The target, sporulation protein YqfC from Eubacteriales (possibly a single domain of it), had this sequence: MEIPEDTFPGCAYLQLFGNRQMKLENYSRIIDYDEKKLLLQCKTCQIELFGHDLLIREYSGTRLTVAGCIEQITFL

The starting binder, a nanobody of 117 residues, had this sequence: QVQLQESGGGLVQPGGSLRLSCAASGSTSHIKLTGWYRQAPGKQRELVAAITRRGGTEYADSVKGRFTISRDNAKNTVYLQMNSLKPEDTAVYYCTALDIRDQEEYWGQGTQVTVSS

Co-folded model of the target and the binder:
Amino acid sequence: MEIPEDTFPGCAYLQLFGNRQMKLENYSRIIDYDEKKLLLQCKTCQIELFGHDLLIREYSGTRLTVAGCIEQITFL
Amino acid sequence: QVQLQESGGGLVQPGGSLRLSCAASGSTSHIKLTGWYRQAPGKQRELVAAITRRGGTEYADSVKGRFTISRDNAKNTVYLQMNSLKPEDTAVYYCTALDIRDQEEYWGQGTQVTVSS
Repeated sequence: MEIPEDTFPGCAYLQLFGNRQMKLENYSRIIDYDEKKLLLQCKTCQIELFGHDLLIREYSGTRLTVAGCIEQITFL
Repeated sequence: QVQLQESGGGLVQPGGSLRLSCAASGSTSHIKLTGWYRQAPGKQRELVAAITRRGGTEYADSVKGRFTISRDNAKNTVYLQMNSLKPEDTAVYYCTALDIRDQEEYWGQGTQVTVSS
């Protein structure tokens, strides 16, 4: 039995490429950002990235790519 | 709600310098990231440099050591000092700003930089 990816409505989609890049989809809004922190609001939680040299490289609607050094990811 | 105006582009010989300016107006208090992208004819747009509200900077590898991004908060202006220019730097340069209150990325209209003898 396959479970389609769309059976989890409202879930943010995080794709990590080591600790150097993360692609995010389906978040609601950026709450705060600088080179050491990215805080995102999602439907059911918040996602907080801590690190250094964090740079939003791509931004389109509810999709973004952040590059840099990711040291900690916290779900709040 | 944010307008970006670039200036400072032009024609320069290889090895020369230019300083680009990006003046932001409107509701600028929630801009968290300002940067420069460039696009040469027939190529994809690429990041050149970016600066965060706290002053953190990032550069494309192709411009490290030659370009410097800085900001003047009193004038709501971001600068790109471009030294040791090469023909490969020829492009339209766009200023961008990410505003987290609006959840919008704003773009200027672009300024042409041409490096040619």

The site comprised the target's strand residues Arg29 to Asp34, Leu55 to Arg57 and Tyr59, together with neighboring loops. Every structure and binding effect described here was computed, and none was measured. Residues are numbered sequentially along each chain, without an antibody numbering scheme.

In the starting model, the binder's CDR1 paired Lys32 with target Asp32 and set Leu33 against target Tyr33 and Leu55. Framework Tyr37 was hydrogen bonded to the backbone of target Arg57. In CDR2, Thr52 and Arg54 engaged target Glu35 and Asp34, respectively, while Glu58 lay against target Leu55 and near Asp53. In CDR3, Leu98 met target Tyr59, Ile100 met target Ile30, and Gln103 reached target Arg29, Ile30 and Tyr59. Each mutant carried one change to the best design so far and was compared with that design.

With K32R, in CDR1, affinity for the target was predicted to increase. Arginine kept the salt bridge that lysine had made with target Asp32. Elsewhere, binder Leu98 gained contact with target Ile56, and binder Glu58 no longer sat close to the like-charged target Asp53. The broad guanidinium group may have held the carboxylate in a geometry that seated the whole binder better. This mutant became the best design so far.

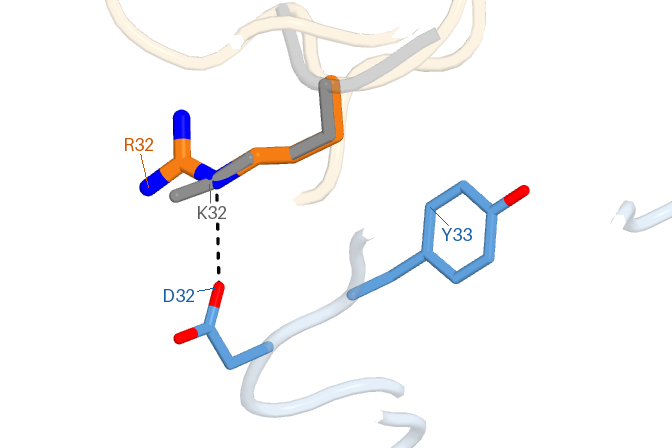
K32R beside target Asp32 and Tyr33, with the old side chain in gray, the new one in orange and the target's residues in blue. Dashes in these pictures mark polar contacts in a single prediction; the text counts only contacts that most of the models share.

As a variant of that design, T52S, in CDR2, was computed to be a far weaker binder. Threonine had rested against target Tyr33 and formed a hydrogen bond with target Glu35, whereas the mutant could not be placed reliably on the target. Serine retains the hydroxyl but lacks the methyl group, which may have supplied packing and oriented the hydrogen bond. Thr52 was kept.

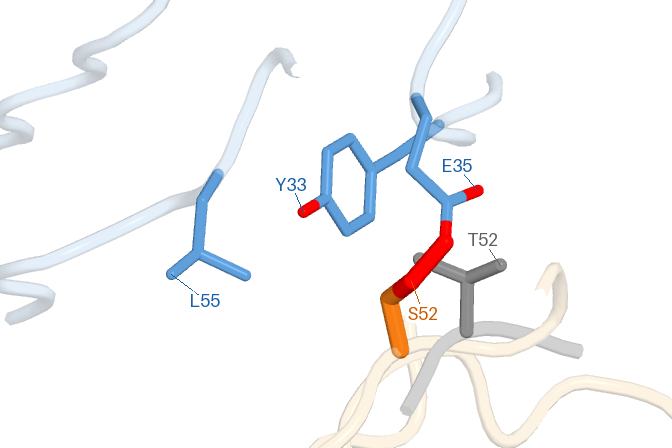
T52S with target Tyr33, Glu35 and Leu55.

When I100F, in CDR3, was evaluated, the prediction was strongly unfavorable. Isoleucine had made a hydrophobic contact with target Ile30, and with phenylalanine no dependable binding arrangement emerged. Both side chains are nonpolar, so the likely difficulty was shape: a large, flat ring could not stand in for a compact, branched group. The change was discarded.

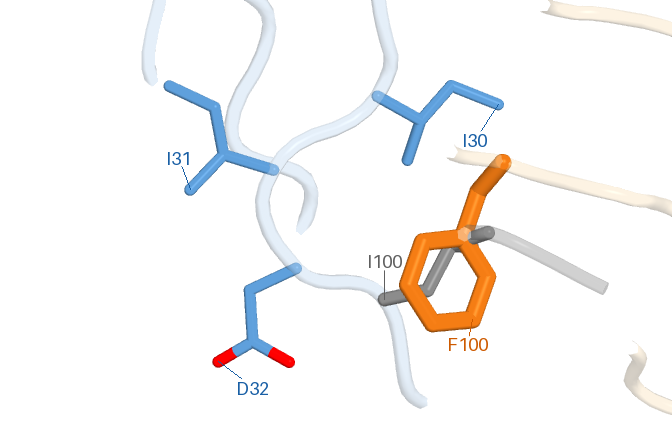
I100F with target Ile30, Ile31 and Asp32.

Introduced into the same loop, L98K was a large setback for predicted binding. Leucine had lain against target Ile56 and Tyr59, and the lysine mutant had no well-defined position on the target. Burying a charge against these largely nonpolar side chains would cost hydration with no evident partner to repay it. Leu98 stayed.

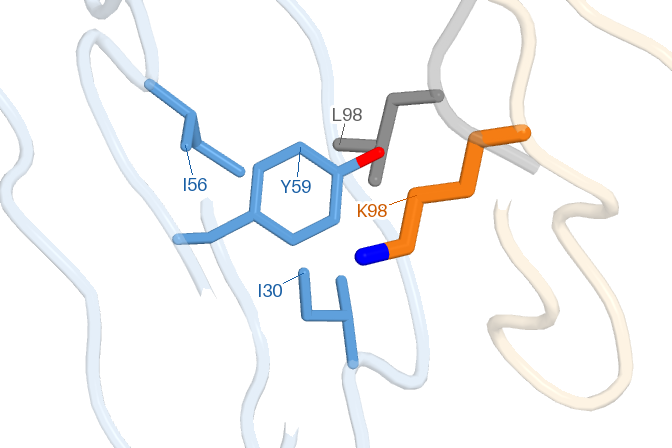
L98K with target Ile30, Ile56 and Tyr59.

With E58F, in CDR2, affinity was expected to rise. Glutamate had touched only target Leu55, whereas phenylalanine spread across target Glu35, Asp53, Leu54 and Leu55. The change removed a negative charge from an acidic neighborhood and supplied a broad nonpolar face, and either effect could have helped. The best design so far now carried K32R and E58F.

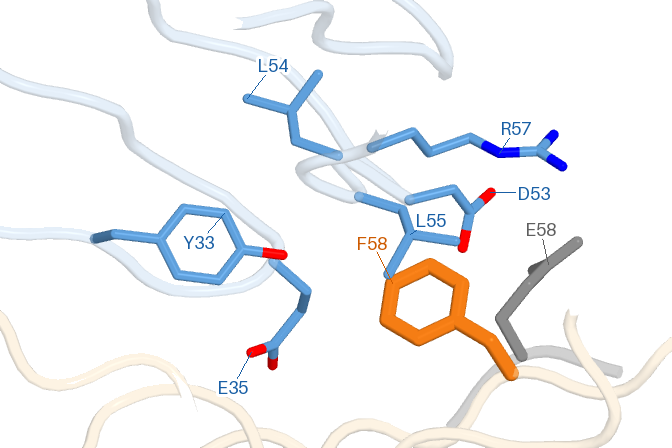
E58F with target Tyr33, Glu35, Asp53, Leu54, Leu55 and Arg57.

The CDR1 mutant T28I was modelled as a weaker binder than that design. Neither threonine nor isoleucine made a lasting contact with the target, although a backbone hydrogen bond between binder Ile100 and target Arg29 disappeared. The local contacts did not explain the result, and the change was dropped.

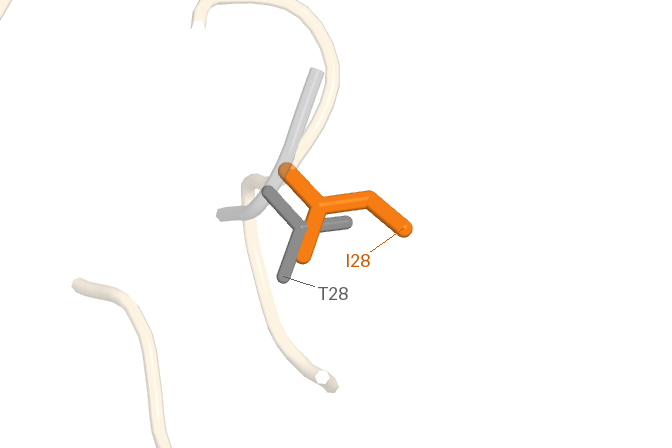
T28I, with no target residue near enough to be drawn.

For Q103N, in CDR3, the computed effect on binding was very unfavorable. Glutamine had lain along target Arg29 and Ile30 and hydrogen bonded to the backbone of Ile30. Asparagine kept the backbone hydrogen bond to target Tyr59 and added another bond to that residue, but gave up the contacts with Arg29 and Ile30. Binder Ile100 also lost its bond to target Arg29. Being one methylene shorter, the amide probably could not reach that strand, and Gln103 was retained.

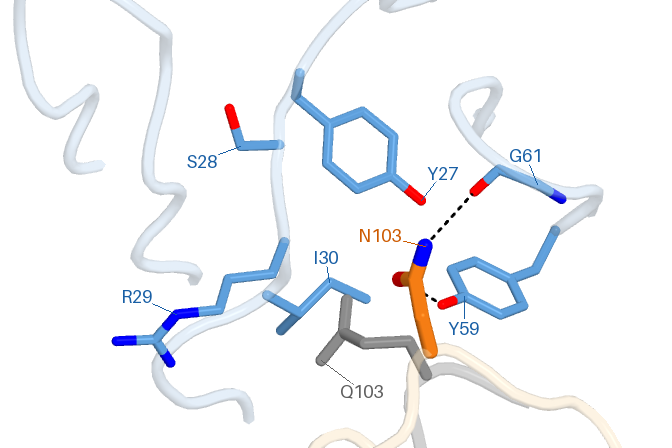
Q103N with target residues including Arg29, Ile30 and Tyr59.

Placed in CDR2, A50L was a major setback for modelled binding. Alanine had only grazed target Leu55, and leucine made firm contact with it, while binder Ile100 gained contact with target Asp32. However, Ile100 lost its backbone bond to target Arg29, and binder Gln103 lost both its packing and its hydrogen bond with target Ile30. The added bulk may have acted as a wedge, improving one contact while displacing CDR3. Ala50 was kept.

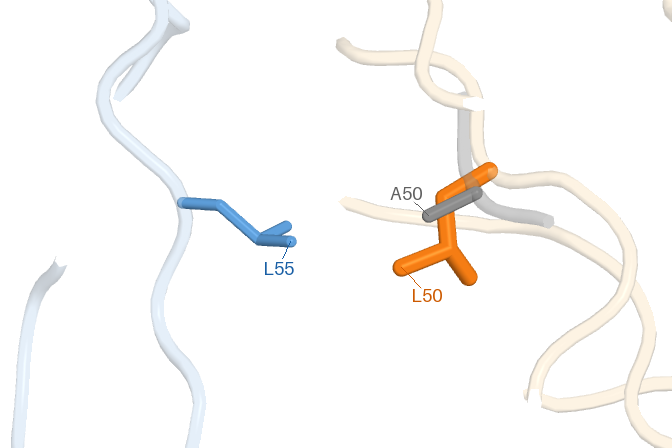
A50L with target Leu55.

With E105D, in CDR3, predicted affinity fell sharply. Both acidic side chains merely brushed target Tyr59, yet the binder shifted on the target, and the links from binder Ile100 to target Arg29 and from binder Gln103 to target Ile30 were lost. Glutamate may have supported the conformation of the loop, since its own slight contact could hardly account for the effect. The change was not carried forward.

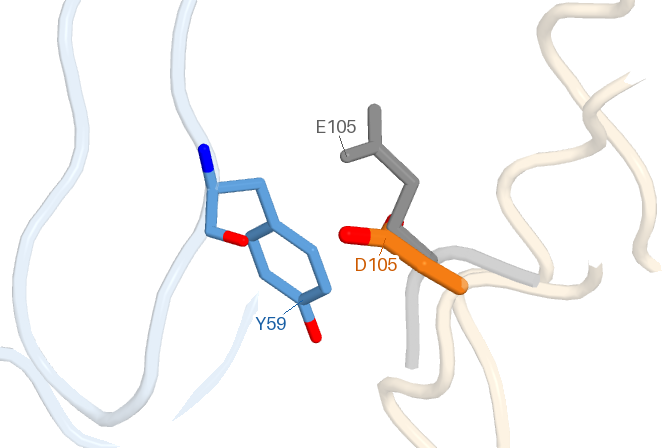
E105D with target Tyr59.

The CDR1 mutant R32N was predicted to be a much weaker binder than the best design so far. The salt bridge with target Asp32 gave way to a hydrogen bond with the backbone of target Tyr33. Binder Ile100 gained contact with target Asp32 but lost its bond to Arg29, and binder Gln103 gained a hydrogen bond to target Tyr59. These neutral contacts apparently did not replace the charge pair that lysine and arginine had both provided. Arg32 stayed.

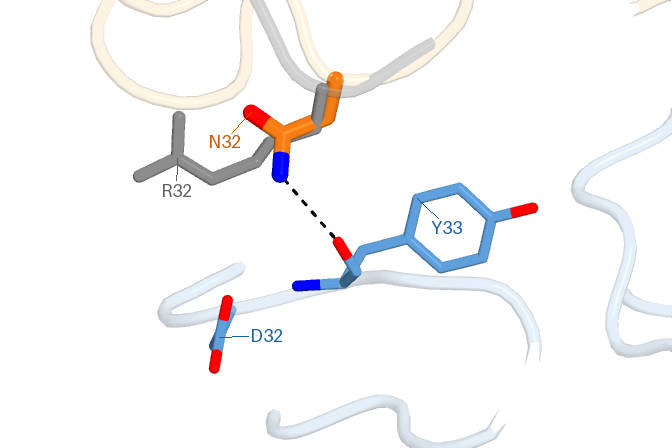
R32N with target Asp32 and Tyr33.

Evaluation of F58M, in CDR2, gave a strongly unfavorable prediction. Methionine kept the contact with target Leu55 but surrendered those with Glu35, Asp53 and Leu54, and the bond from binder Ile100 to target Arg29 was lost. Methionine, like the original glutamate, thus covered little of this patch. The comparison suggested that the benefit of phenylalanine lay in its broad ring and not simply in the absence of charge. Phe58 was retained.

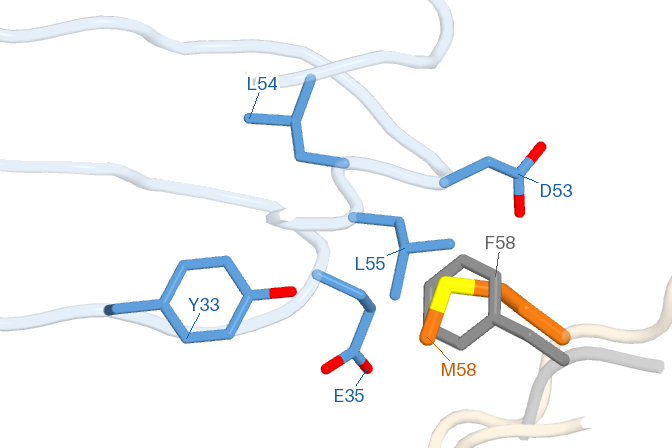
F58M with target Tyr33, Glu35, Asp53, Leu54 and Leu55.

Introduced into CDR3, L98M set computed binding back considerably. Leucine had rested mainly on target Tyr59 in this design, and methionine reached Tyr33 and Ile56 as well. However, binder Gln103 left target Ile30 and bonded to the backbone of target Ser28, while binder Ile100 lost its bond to target Arg29. Like lysine, methionine is long and unbranched, so the shape of leucine probably mattered along with its hydrophobicity. The change was discarded.

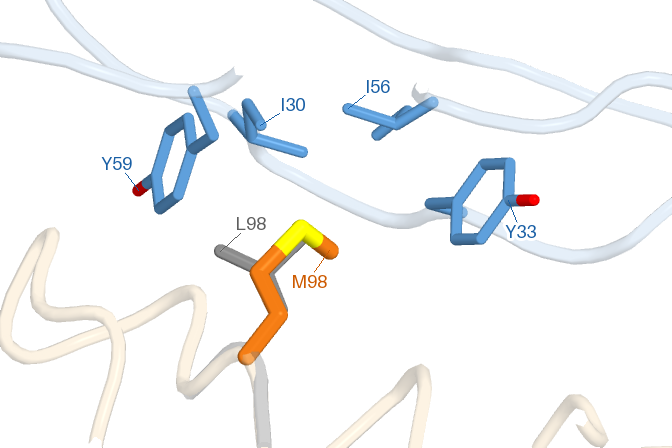
L98M with target Ile30, Tyr33, Ile56 and Tyr59.

With G56A, in CDR2, affinity was predicted to increase. Glycine had scarcely reached target Glu35, whereas the methyl group of alanine settled against it, with no other contacts gained or lost. The methyl probably filled a small gap and may also have made the loop less flexible. G56A joined K32R and E58F in the best design so far.

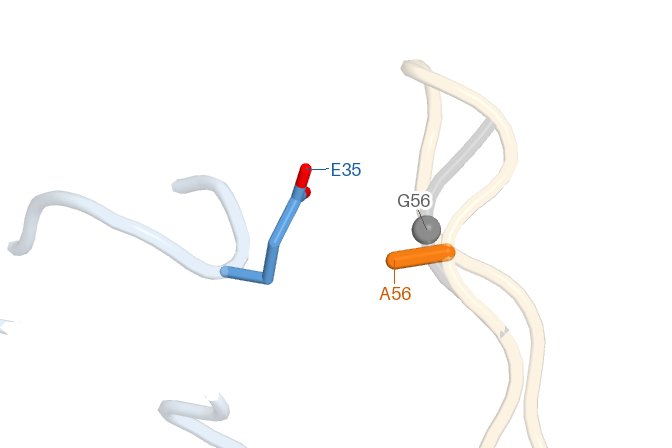
G56A with target Glu35.

As a variant of this design, T52I, in CDR2, was expected to bind far more weakly. Isoleucine touched target Tyr33, Asp34 and Glu35 but could not make threonine's hydrogen bond to Glu35. Binder Arg54 lost its salt bridge to that glutamate, and binder Phe58 lost contact with it too. Arg54 also moved away from the like-charged target Lys36, evidently without enough benefit. Together with T52S, this suggested that the position needed both a hydroxyl and a small branch. Thr52 stayed.

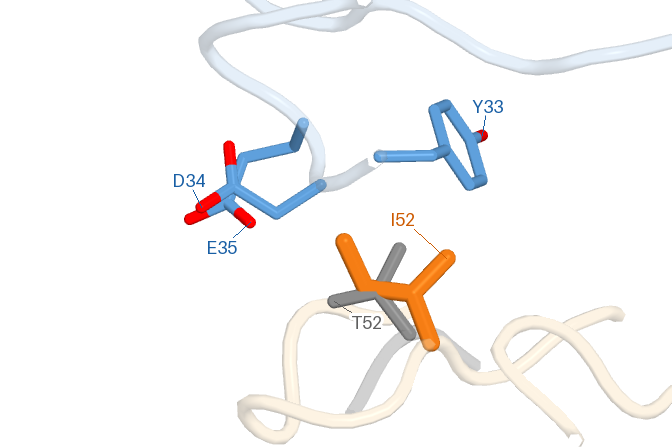
T52I with target Tyr33, Asp34 and Glu35.

The computed verdict on I100Y, in CDR3, was strongly unfavorable. Isoleucine by now lay against target Ile30 and Asp32, and the tyrosine mutant yielded no trustworthy complex. As with phenylalanine, an aromatic ring seemed ill suited to this space, and adding a hydroxyl did not rescue it. The change was rejected.

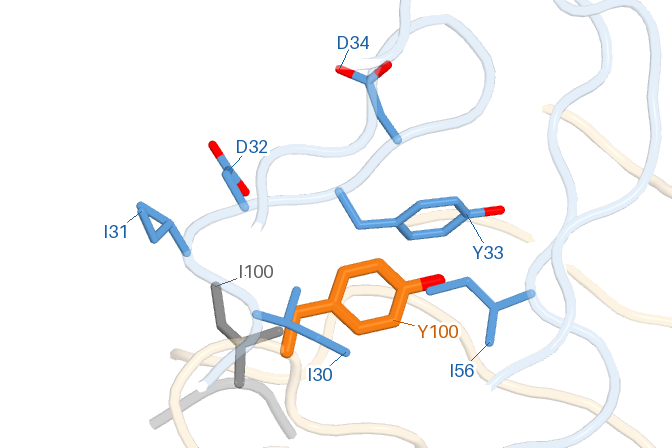
I100Y laid onto the earlier design's pose, with target residues including Ile30, Asp32 and Tyr33.

At the same position, I100M was a large setback for predicted binding. The contacts of isoleucine with target Ile30 and Asp32 again gave way to an uncertain placement of the binder. Methionine is nonpolar and close to isoleucine in volume, so excess size could not explain all the substitutions here. More likely, the position depended on isoleucine's β-branched shape, which can both fit a surface and restrain a backbone. Ile100 was kept.

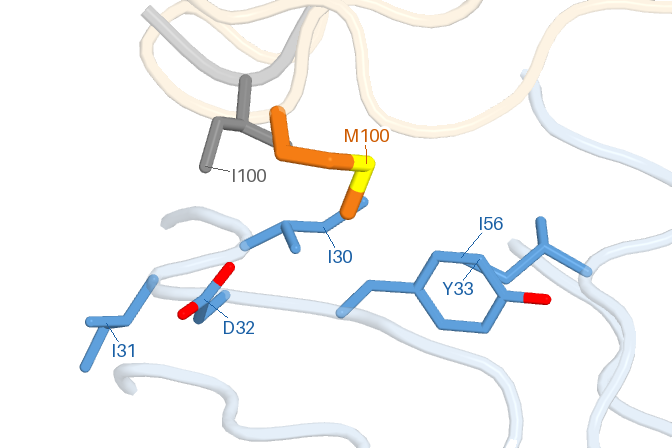
I100M laid onto the earlier design's pose, with target residues including Ile30, Asp32 and Ile56.

With L98K, this time in the design carrying E58F and G56A, modelled affinity dropped steeply. Leucine's contacts with target Ile56 and Tyr59 were once more exchanged for a complex that could not be modelled with assurance. The gains in CDR2 evidently did not offset a long, charged side chain at this nonpolar spot in CDR3, and Leu98 was retained.

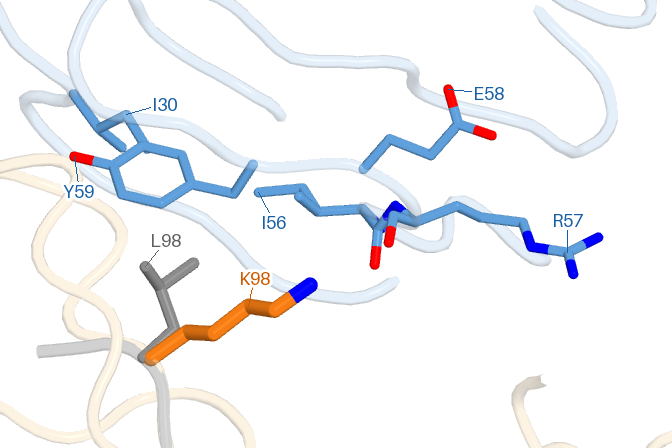
L98K laid onto the earlier design's pose, with target residues including Ile56, Arg57 and Tyr59.

The best design overall combined K32R, E58F and G56A. It was predicted to bind far better than the starting nanobody, and its interface was modelled with confidence.

Its sequence was: QVQLQESGGGLVQPGGSLRLSCAASGSTSHIRLTGWYRQAPGKQRELVAAITRRGATFYADSVKGRFTISRDNAKNTVYLQMNSLKPEDTAVYYCTALDIRDQEEYWGQGTQVTVSS

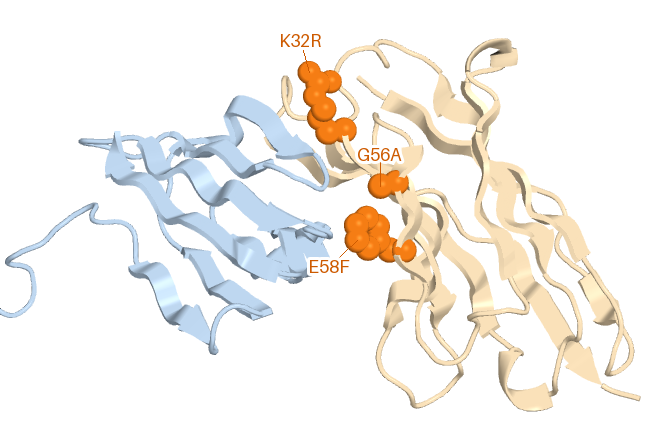
The whole final complex, with the target in pale blue, the binder in pale orange and the side chains that differ from the start as orange spheres.

For this target, the predictions favored a long, positively charged side chain at binder position 32, with arginine preferred, opposite target Asp32. In CDR2 they favored threonine at 52 for its fit to target Tyr33 and Glu35, alanine at 56 against Glu35, and a broad phenylalanine ring at 58 over Glu35 and Asp53 to Leu55. In CDR3 they favored branched aliphatic residues, Leu98 against target Ile56 and Tyr59 and Ile100 against Ile30 and Asp32, along with a glutamine at 103 long enough to reach the Ile30 backbone. Binder Leu33, Tyr37 and Arg54 also contributed to the modelled interface, but were never varied.

The predictions argued against added bulk at binder position 50, lysine or methionine at 98, rings or methionine at 100, shorter side chains at 103 and 105, and isoleucine at 28. Above all, they disfavored changes that added local contacts while loosening the hold of CDR3 on target Arg29 and Ile30, or that of CDR2 on target Glu35.